The target is a bacterial transferase hexapeptide repeat protein.

Target sequence: MEDIIRQVYAQWRVAKEQARQECDSRSLPNMAEKYRMCDMFKGTEDLQSLIRLFTSPQGMEFCIKHRFPNIATFRLFKPFNPEKYGVYIDAGIITLRNPGKAVLIGRTNATINCDTLERHEIFLLHGAKAFINASGWAVVSVKGSTGCQQIRNVSGNAVIL

Starting binder sequence: SREERRRRKIRDLIIIARQILKARREGNKEPLDFFKNQLRSMLEEYADDLTEDDIEFFESFLD

All structures and binding outcomes here are computational predictions, and none has been measured.

## Design 1: E30N and Q38D

With E30N and Q38D, the binder scores far below the starting design, our first reference. Originally, binder Glu30 lies against target Leu117, while binder Gln38 packs against and hydrogen-bonds to target Arg119. Aspartate might seem a good partner for arginine, but both new side chains are shorter, and no reliable pose emerges. Either replacement could be responsible.

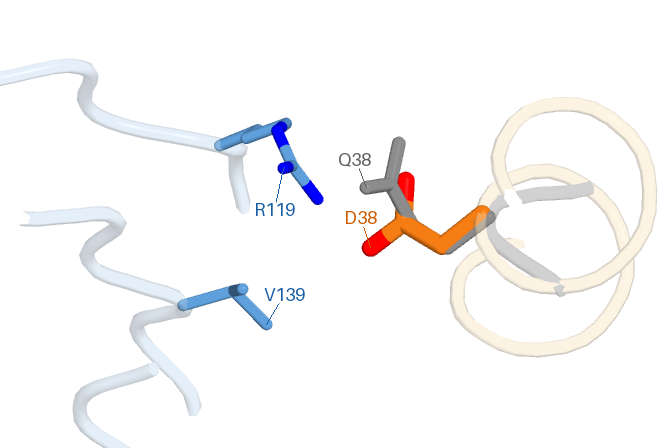
Q38D overlaid on the reference pose near target Arg119 and Val139, with the old side chain gray, the new one orange and target residues blue. Here and below, any dashes link polar atoms that lie close in one sampled model; the text goes by what most predictions agree on, which may be fewer bonds.

## Design 2: I15L and E30L

Combining I15L with E30L ranks far lower. In the reference, Ile15 on the binder's first helix contacts target Val159 and Leu161, both on strands. Leucine keeps that hydrophobic character and could in principle also suit target Leu117, beside binder position 30. Yet the binder has no dependable placement, and the old contacts do not explain why.

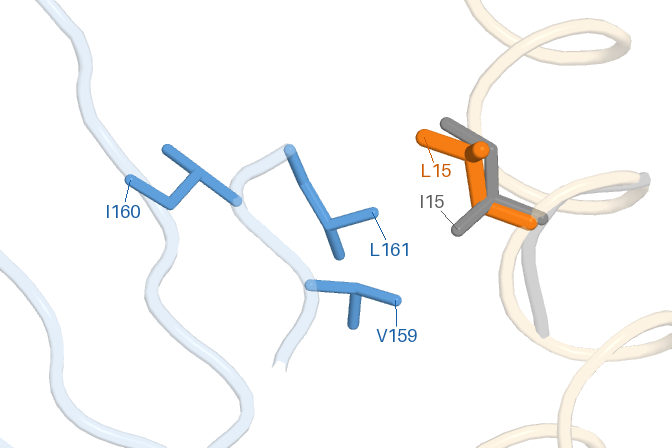
I15L superimposed on the reference pose, with target Val159, Ile160 and Leu161.

## Design 3: P31E

The modelled interface deteriorates sharply with P31E alone. Pro31, on the binder's second helix, rests against the target loop residues Leu117 and Trp137. The variant cannot be placed with confidence, plausibly because a longer, charged side chain is a poor match for this nonpolar spot.

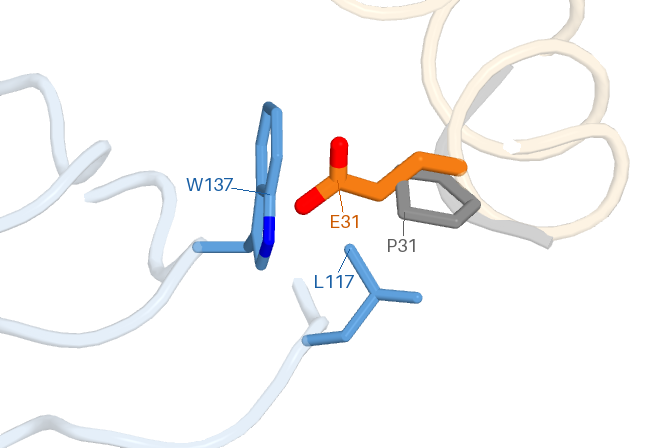
P31E beside target Leu117 and Trp137, laid onto the reference pose.

## Design 4: F35R

F35R scores below the reference. Binder Phe35 spans a hydrophobic patch formed by target Leu117, Trp137 and Val139. With arginine there, the pose becomes uncertain. Burying a charge among such residues is usually costly, which may account for the result.

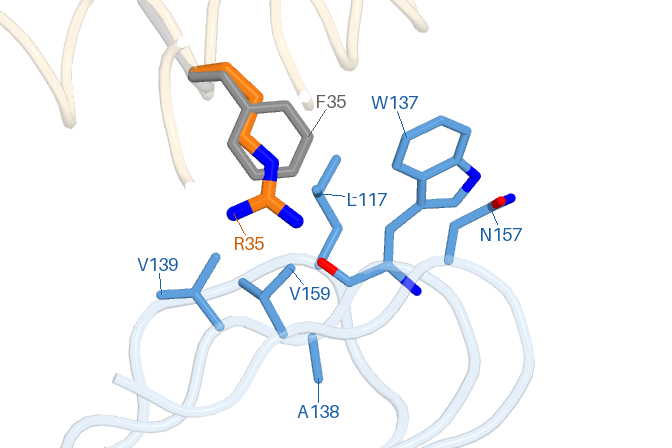
F35R in the reference pose, with target residues including Leu117, Trp137 and Val139.

## Design 5: K22Y and Q38Y

The pair K22Y and Q38Y ranks about level with the reference, which stays in place. Binder Tyr22 keeps the lysine's contact with target Trp137 but loses its packing and hydrogen bond with target Asn157. Binder Tyr38 gives up the hydrogen bond to target Arg119, while still lying against it and now reaching Val139.

Elsewhere, binder Glu26 gains contact with target Trp137, and binder Ile16 leaves target Val139. New packing may roughly offset the lost hydrogen bonds.

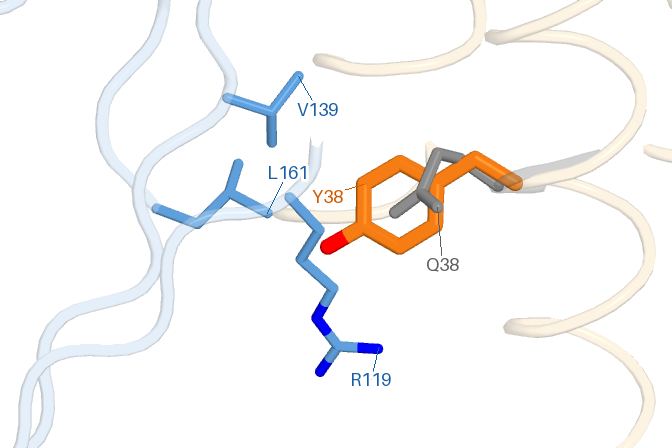
Q38Y with target Arg119, Val139 and Leu161.

## Design 6: I15T and F35L

With I15T and F35L, the modelled interface improves, and this design becomes the reference. Binder Thr15, β-branched like isoleucine, retains target Val159 and Leu161. Binder Leu35 keeps only Trp137 of the target residues that phenylalanine touched. Meanwhile, binder Met42 meets target Leu161, and binder Gln38 loses its hydrogen bond to target Arg119.

Smaller side chains may let the helices settle differently, though neither replacement can be credited separately.

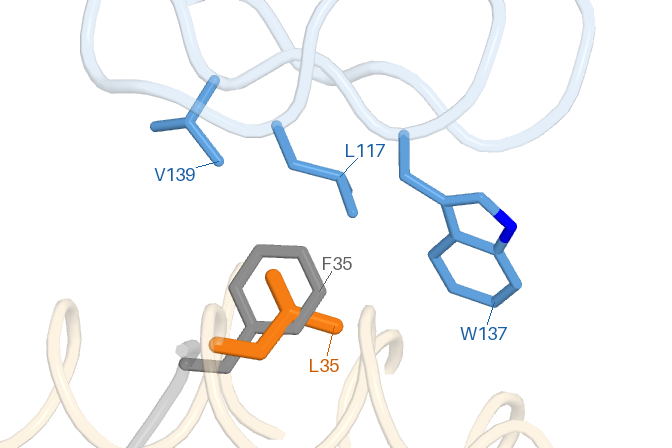
F35L beside target Leu117, Trp137 and Val139.

## Design 7: M42F

M42F scores above the reference and is carried forward. Where binder Met42 touched target Leu161, phenylalanine contacts both Leu161 and Arg119. A flat ring can lie against leucine and along an arginine side chain, which probably suits this position.

Other contacts shift too. Binder Ser41 gains a hydrogen bond to target Arg119, while binder Gln19 and Gln38 reach target Trp137 and Val139, respectively. Binder Ile16 loses target Val139, and binder Pro31 loses target Leu117.

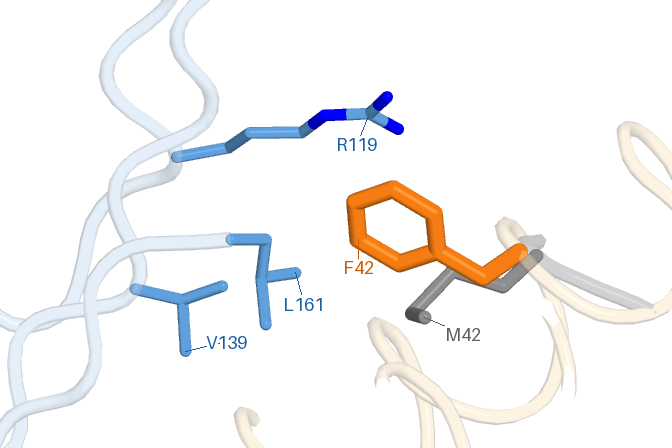
M42F with target Arg119, Val139 and Leu161.

## Design 8: N28D

The single replacement N28D ranks far lower. Asn28 sits in the loop between the binder's helices and only grazes target Trp137, so its contacts hardly explain why no convincing pose remains. The added charge might disturb the turn or be unwelcome beside the tryptophan.

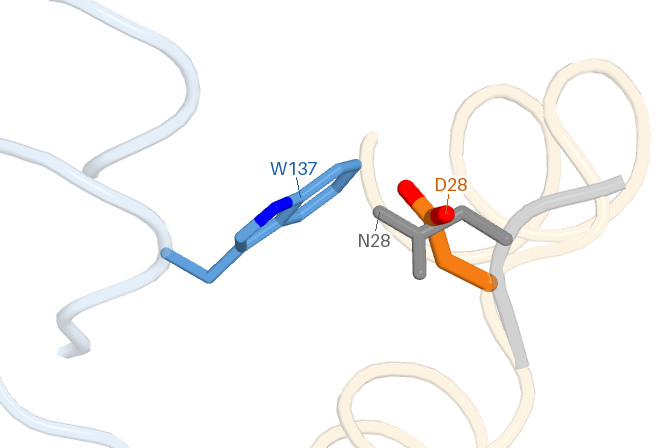
N28D near target Trp137, overlaid on the reference pose.

## Design 9: E45Y

After E45Y, the modelled interface deteriorates greatly. Glu45, on the binder's second helix, forms salt bridges with target Arg119 and Lys143. Tyrosine has no negative charge to offer them, and the variant's placement is unreliable. Lost charge pairing is the likely cause, although the ring's bulk may contribute.

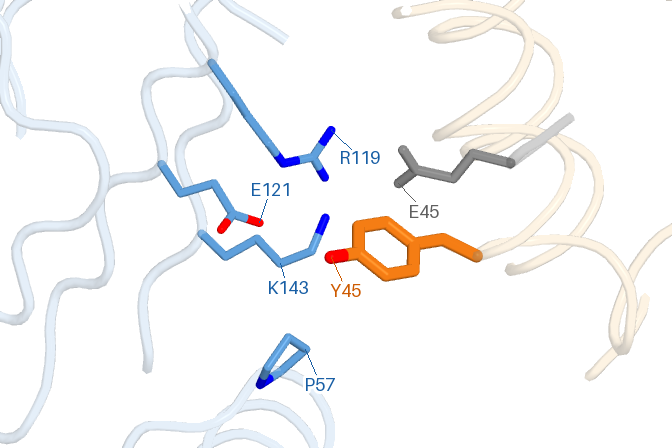
E45Y among target Pro57, Arg119, Glu121 and Lys143.

## Design 10: R11G and P31A

Together, R11G and P31A score far below the reference. Binder Arg11 has no lasting contact with the target, while binder Pro31 touches target Trp137. The variant yields no trustworthy pose. Glycine tends to destabilize helices, so it could do harm away from the interface, but this pair cannot separate its effect from alanine's.

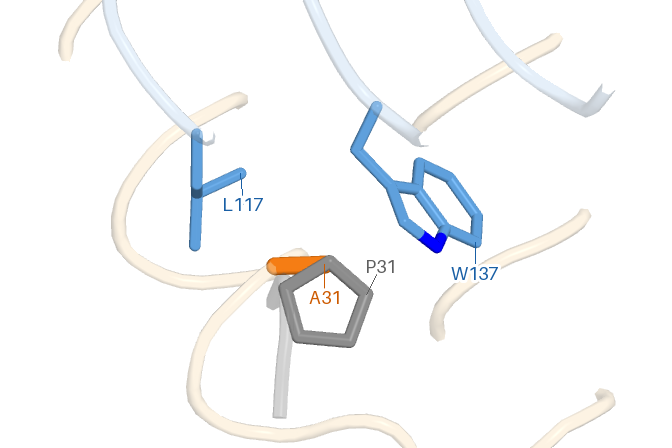
P31A with target Leu117 and Trp137.

## Design 11: I14T, E26L, L35F and E45Y

The design carrying I14T, E26L, L35F and E45Y ranks much lower. Binder position 14 stays clear of the target. Binder Leu26 packs against target Trp137, which glutamate only brushed, and binder Phe35 adds target Val139 to its Trp137 contact. Binder Pro31 also regains target Leu117.

However, binder Tyr45 trades the salt bridges for glancing contact with target Pro57 and Lys143. Binder Asp12, Gln19 and Gln38 also lose their packing against target Leu161, Trp137 and Val139, respectively. Since E45Y does badly alone, it is the leading suspect.

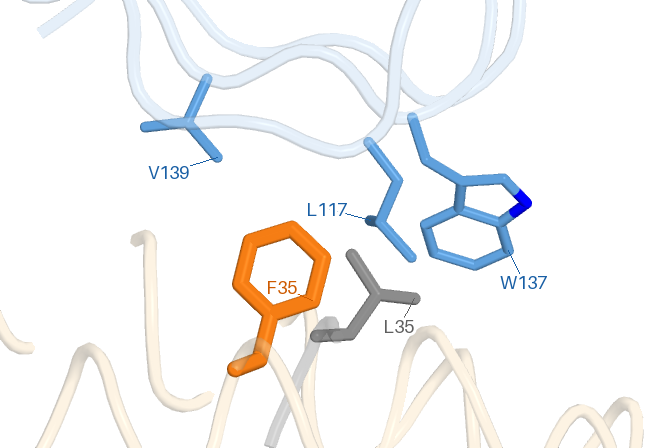
L35F next to target Leu117, Trp137 and Val139.

## Design 12: K22R, E26F, P31R and L35F

With K22R, E26F, P31R and L35F, the modelled interface deteriorates severely. All these binder positions border target Trp137, and binder Lys22 also hydrogen-bonds to target Asn157. Every new side chain is larger, so crowding around the tryptophan is a reasonable guess, but there is no credible pose to check it against.

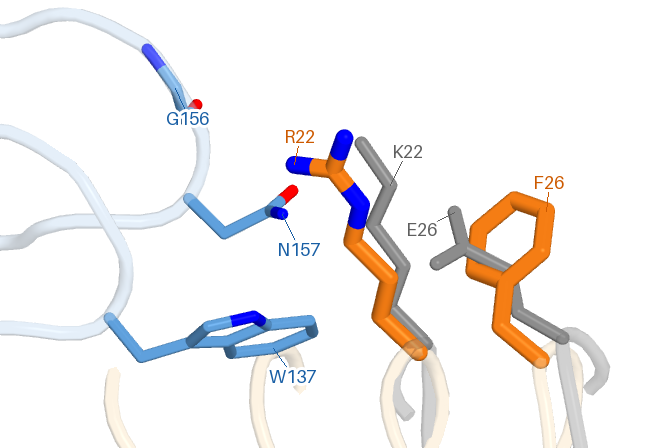
K22R and E26F laid onto the reference pose, with target Trp137, Gly156 and Asn157.

## Design 13: F42A

F42A scores far below the reference. Alanine's methyl group is unlikely to span target Arg119 and Leu161 as the binder's phenylalanine does, and the predicted placement becomes doubtful. Phenylalanine outranks both methionine and alanine here, suggesting that a broad hydrophobic side chain helps anchor the second helix.

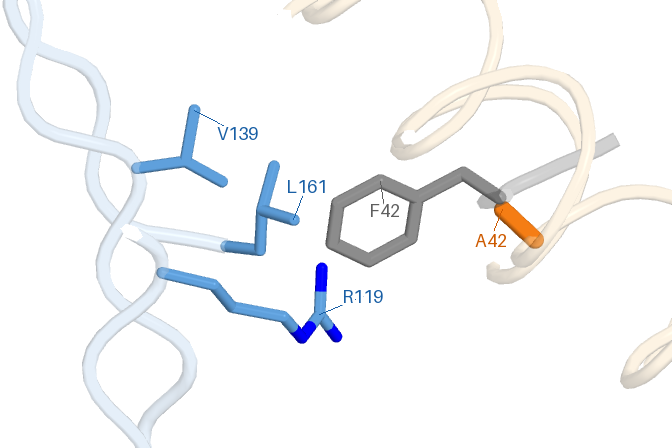
F42A near target Arg119, Val139 and Leu161.

## Design 14: R18G and E30K

Pairing R18G with E30K ranks far lower. Binder Arg18 makes no persistent target contact, but glycine may weaken its helix. Lysine reverses the charge of binder Glu30, which rests against target Leu117. No reliable pose is found. Every design that changes Glu30 has fared badly, though always alongside another replacement.

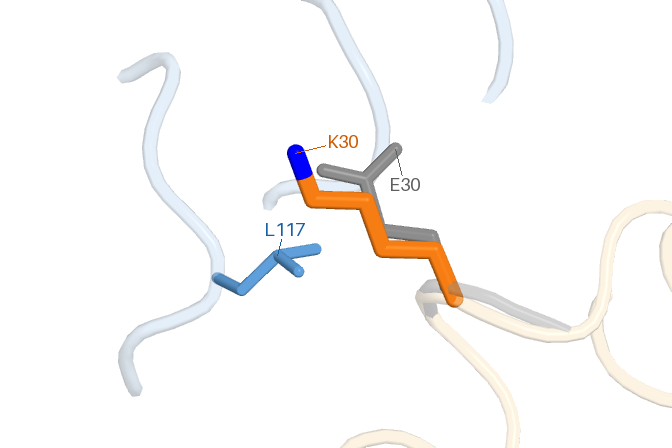
E30K beside target Leu117, superimposed on the reference pose.

## Design 15: A23R

A23R makes the modelled interface deteriorate markedly. Ala23, on the binder's first helix, sits directly against target Trp137. A methyl group allows a close approach to the ring, whereas a long, charged arginine probably cannot fit. The variant has no well-defined placement.

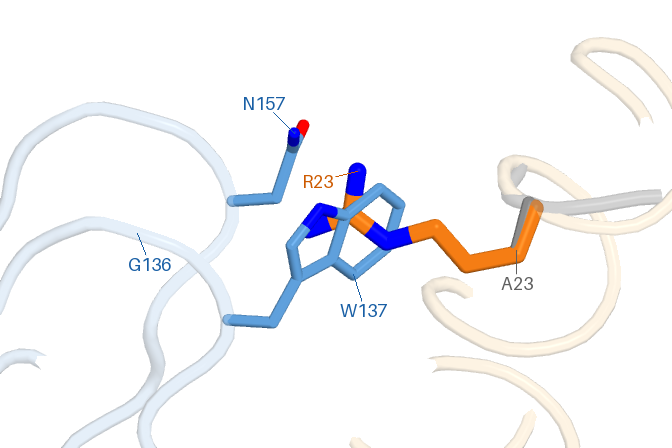
A23R in the reference pose, with target Gly136, Trp137 and Asn157.

## Design 16: F34Y

Replacement F34Y scores far below the reference. Binder Phe34 lies against target Leu117, Glu118 and Val139. Tyrosine adds only a hydroxyl, yet the pose is no longer dependable. That group may lack room, or be buried without a hydrogen-bond partner.

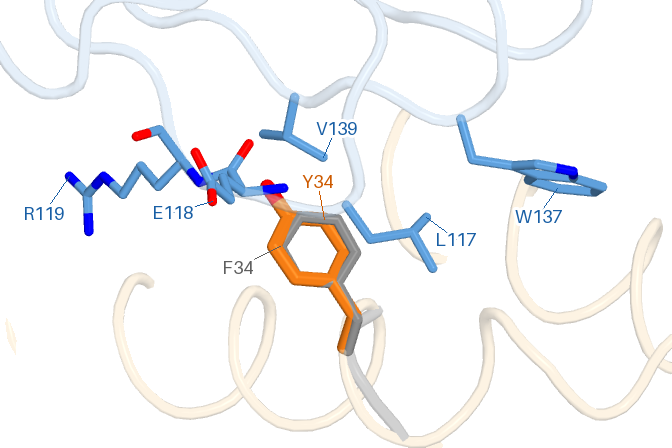
F34Y overlaid on the reference pose, with target residues including Leu117, Glu118 and Val139.

## Design 17: P31V and E45Y

With P31V and E45Y, the binder ranks much lower. Valine puts a branched side chain where binder Pro31 met target Trp137, and tyrosine again removes the charge that paired with target Arg119 and Lys143. The pose is uncertain. E45Y alone gives a similar outcome, so we learn little about valine.

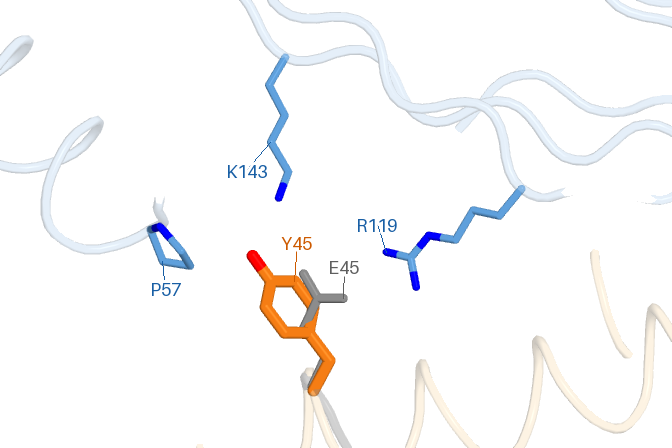
E45Y laid onto the reference pose, beside target Pro57, Arg119 and Lys143.

## Design 18: K22F, F34V, Q38W and S41Q

The modelled interface deteriorates steeply under K22F, F34V, Q38W and S41Q. Binder Phe22 cannot make lysine's hydrogen bond to target Asn157, and binder Val34 offers target Leu117, Glu118 and Val139 less surface. Binder Trp38 and Gln41 add bulk beside target Arg119, where serine made a hydrogen bond. With no convincing pose, these possible costs cannot be separated.

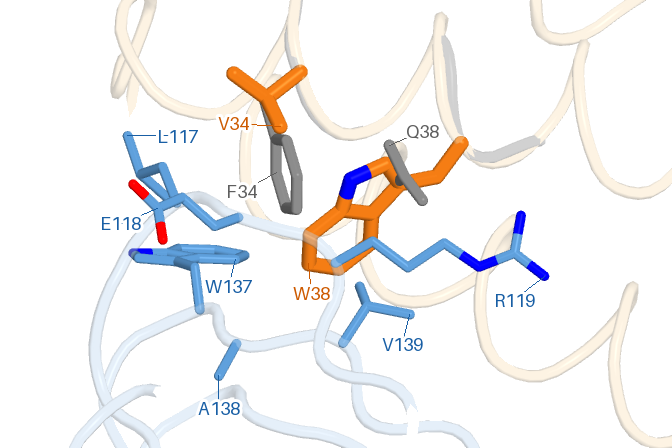
Q38W and F34V in the reference pose, with target residues including Leu117, Arg119 and Val139.

## Design 19: E26L, P31A, Q38V and D63N

The combination of E26L, P31A, Q38V and D63N scores above the reference and replaces it. Binder Leu26 packs against target Trp137, which glutamate merely skimmed, and binder Ala31 preserves proline's contact with that ring. Binder Val38 loses target Arg119 and only brushes Val139, while binder position 63 remains away from the target. Binder Ile16 regains target Val139, and binder Gln19 leaves target Trp137.

A more hydrophobic surround for the tryptophan may help, but no replacement is isolated. Alanine is tolerated here, which points suspicion toward R11G in design 10.

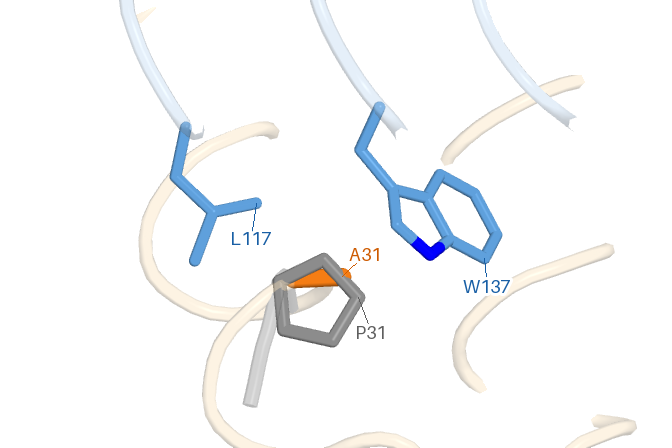
P31A alongside target Leu117 and Trp137.

## What this target wants from a binder

Design 19 is the best overall and ranks far higher than the start, carrying I15T, E26L, P31A, F35L, Q38V, M42F and D63N.

Final binder sequence: SREERRRRKIRDLITIARQILKARRLGNKEALDFLKNVLRSFLEEYADDLTEDDIEFFESFLN

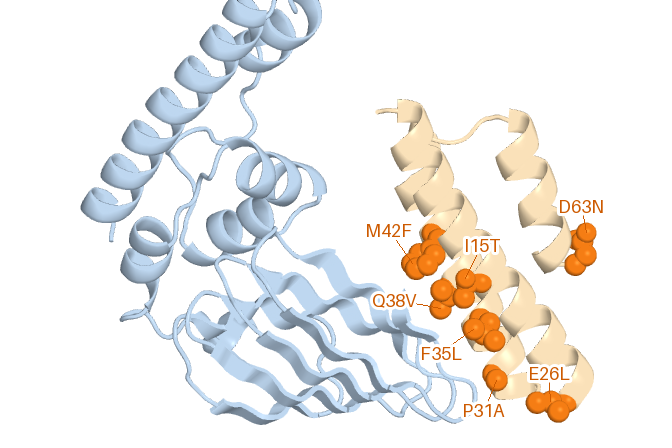
The final complex, with the target pale blue, the binder pale orange and side chains that differ from the start as orange spheres.

The predictions favor a close, mostly nonpolar surround for target Trp137: small side chains at binder positions 23 and 31, with leucines at 26 and 35. Beside the target's strands, they favor binder Phe34 against Leu117, Glu118 and Val139, and binder Phe42 against Arg119 and Leu161. Binder Asp12, Thr15 and Ile16 together cover target Val139, Val159 and Leu161, and binder Glu30 rests on target Leu117.

The favored polar contacts join binder Gln19 to the backbone of target Asn157, binder Lys22 to that same residue, and binder Ser41 to target Arg119. Binder position 45 appears to need a negative charge for target Arg119, despite the like charge of target Glu121 nearby.

The predictions disfavor long, charged side chains at binder positions 23, 31 and 35, aspartate at 28, tyrosine at 34 or 45, and alanine at 42. Glycine in the first helix and replacements of binder Glu30 also warrant caution, though neither was tested alone.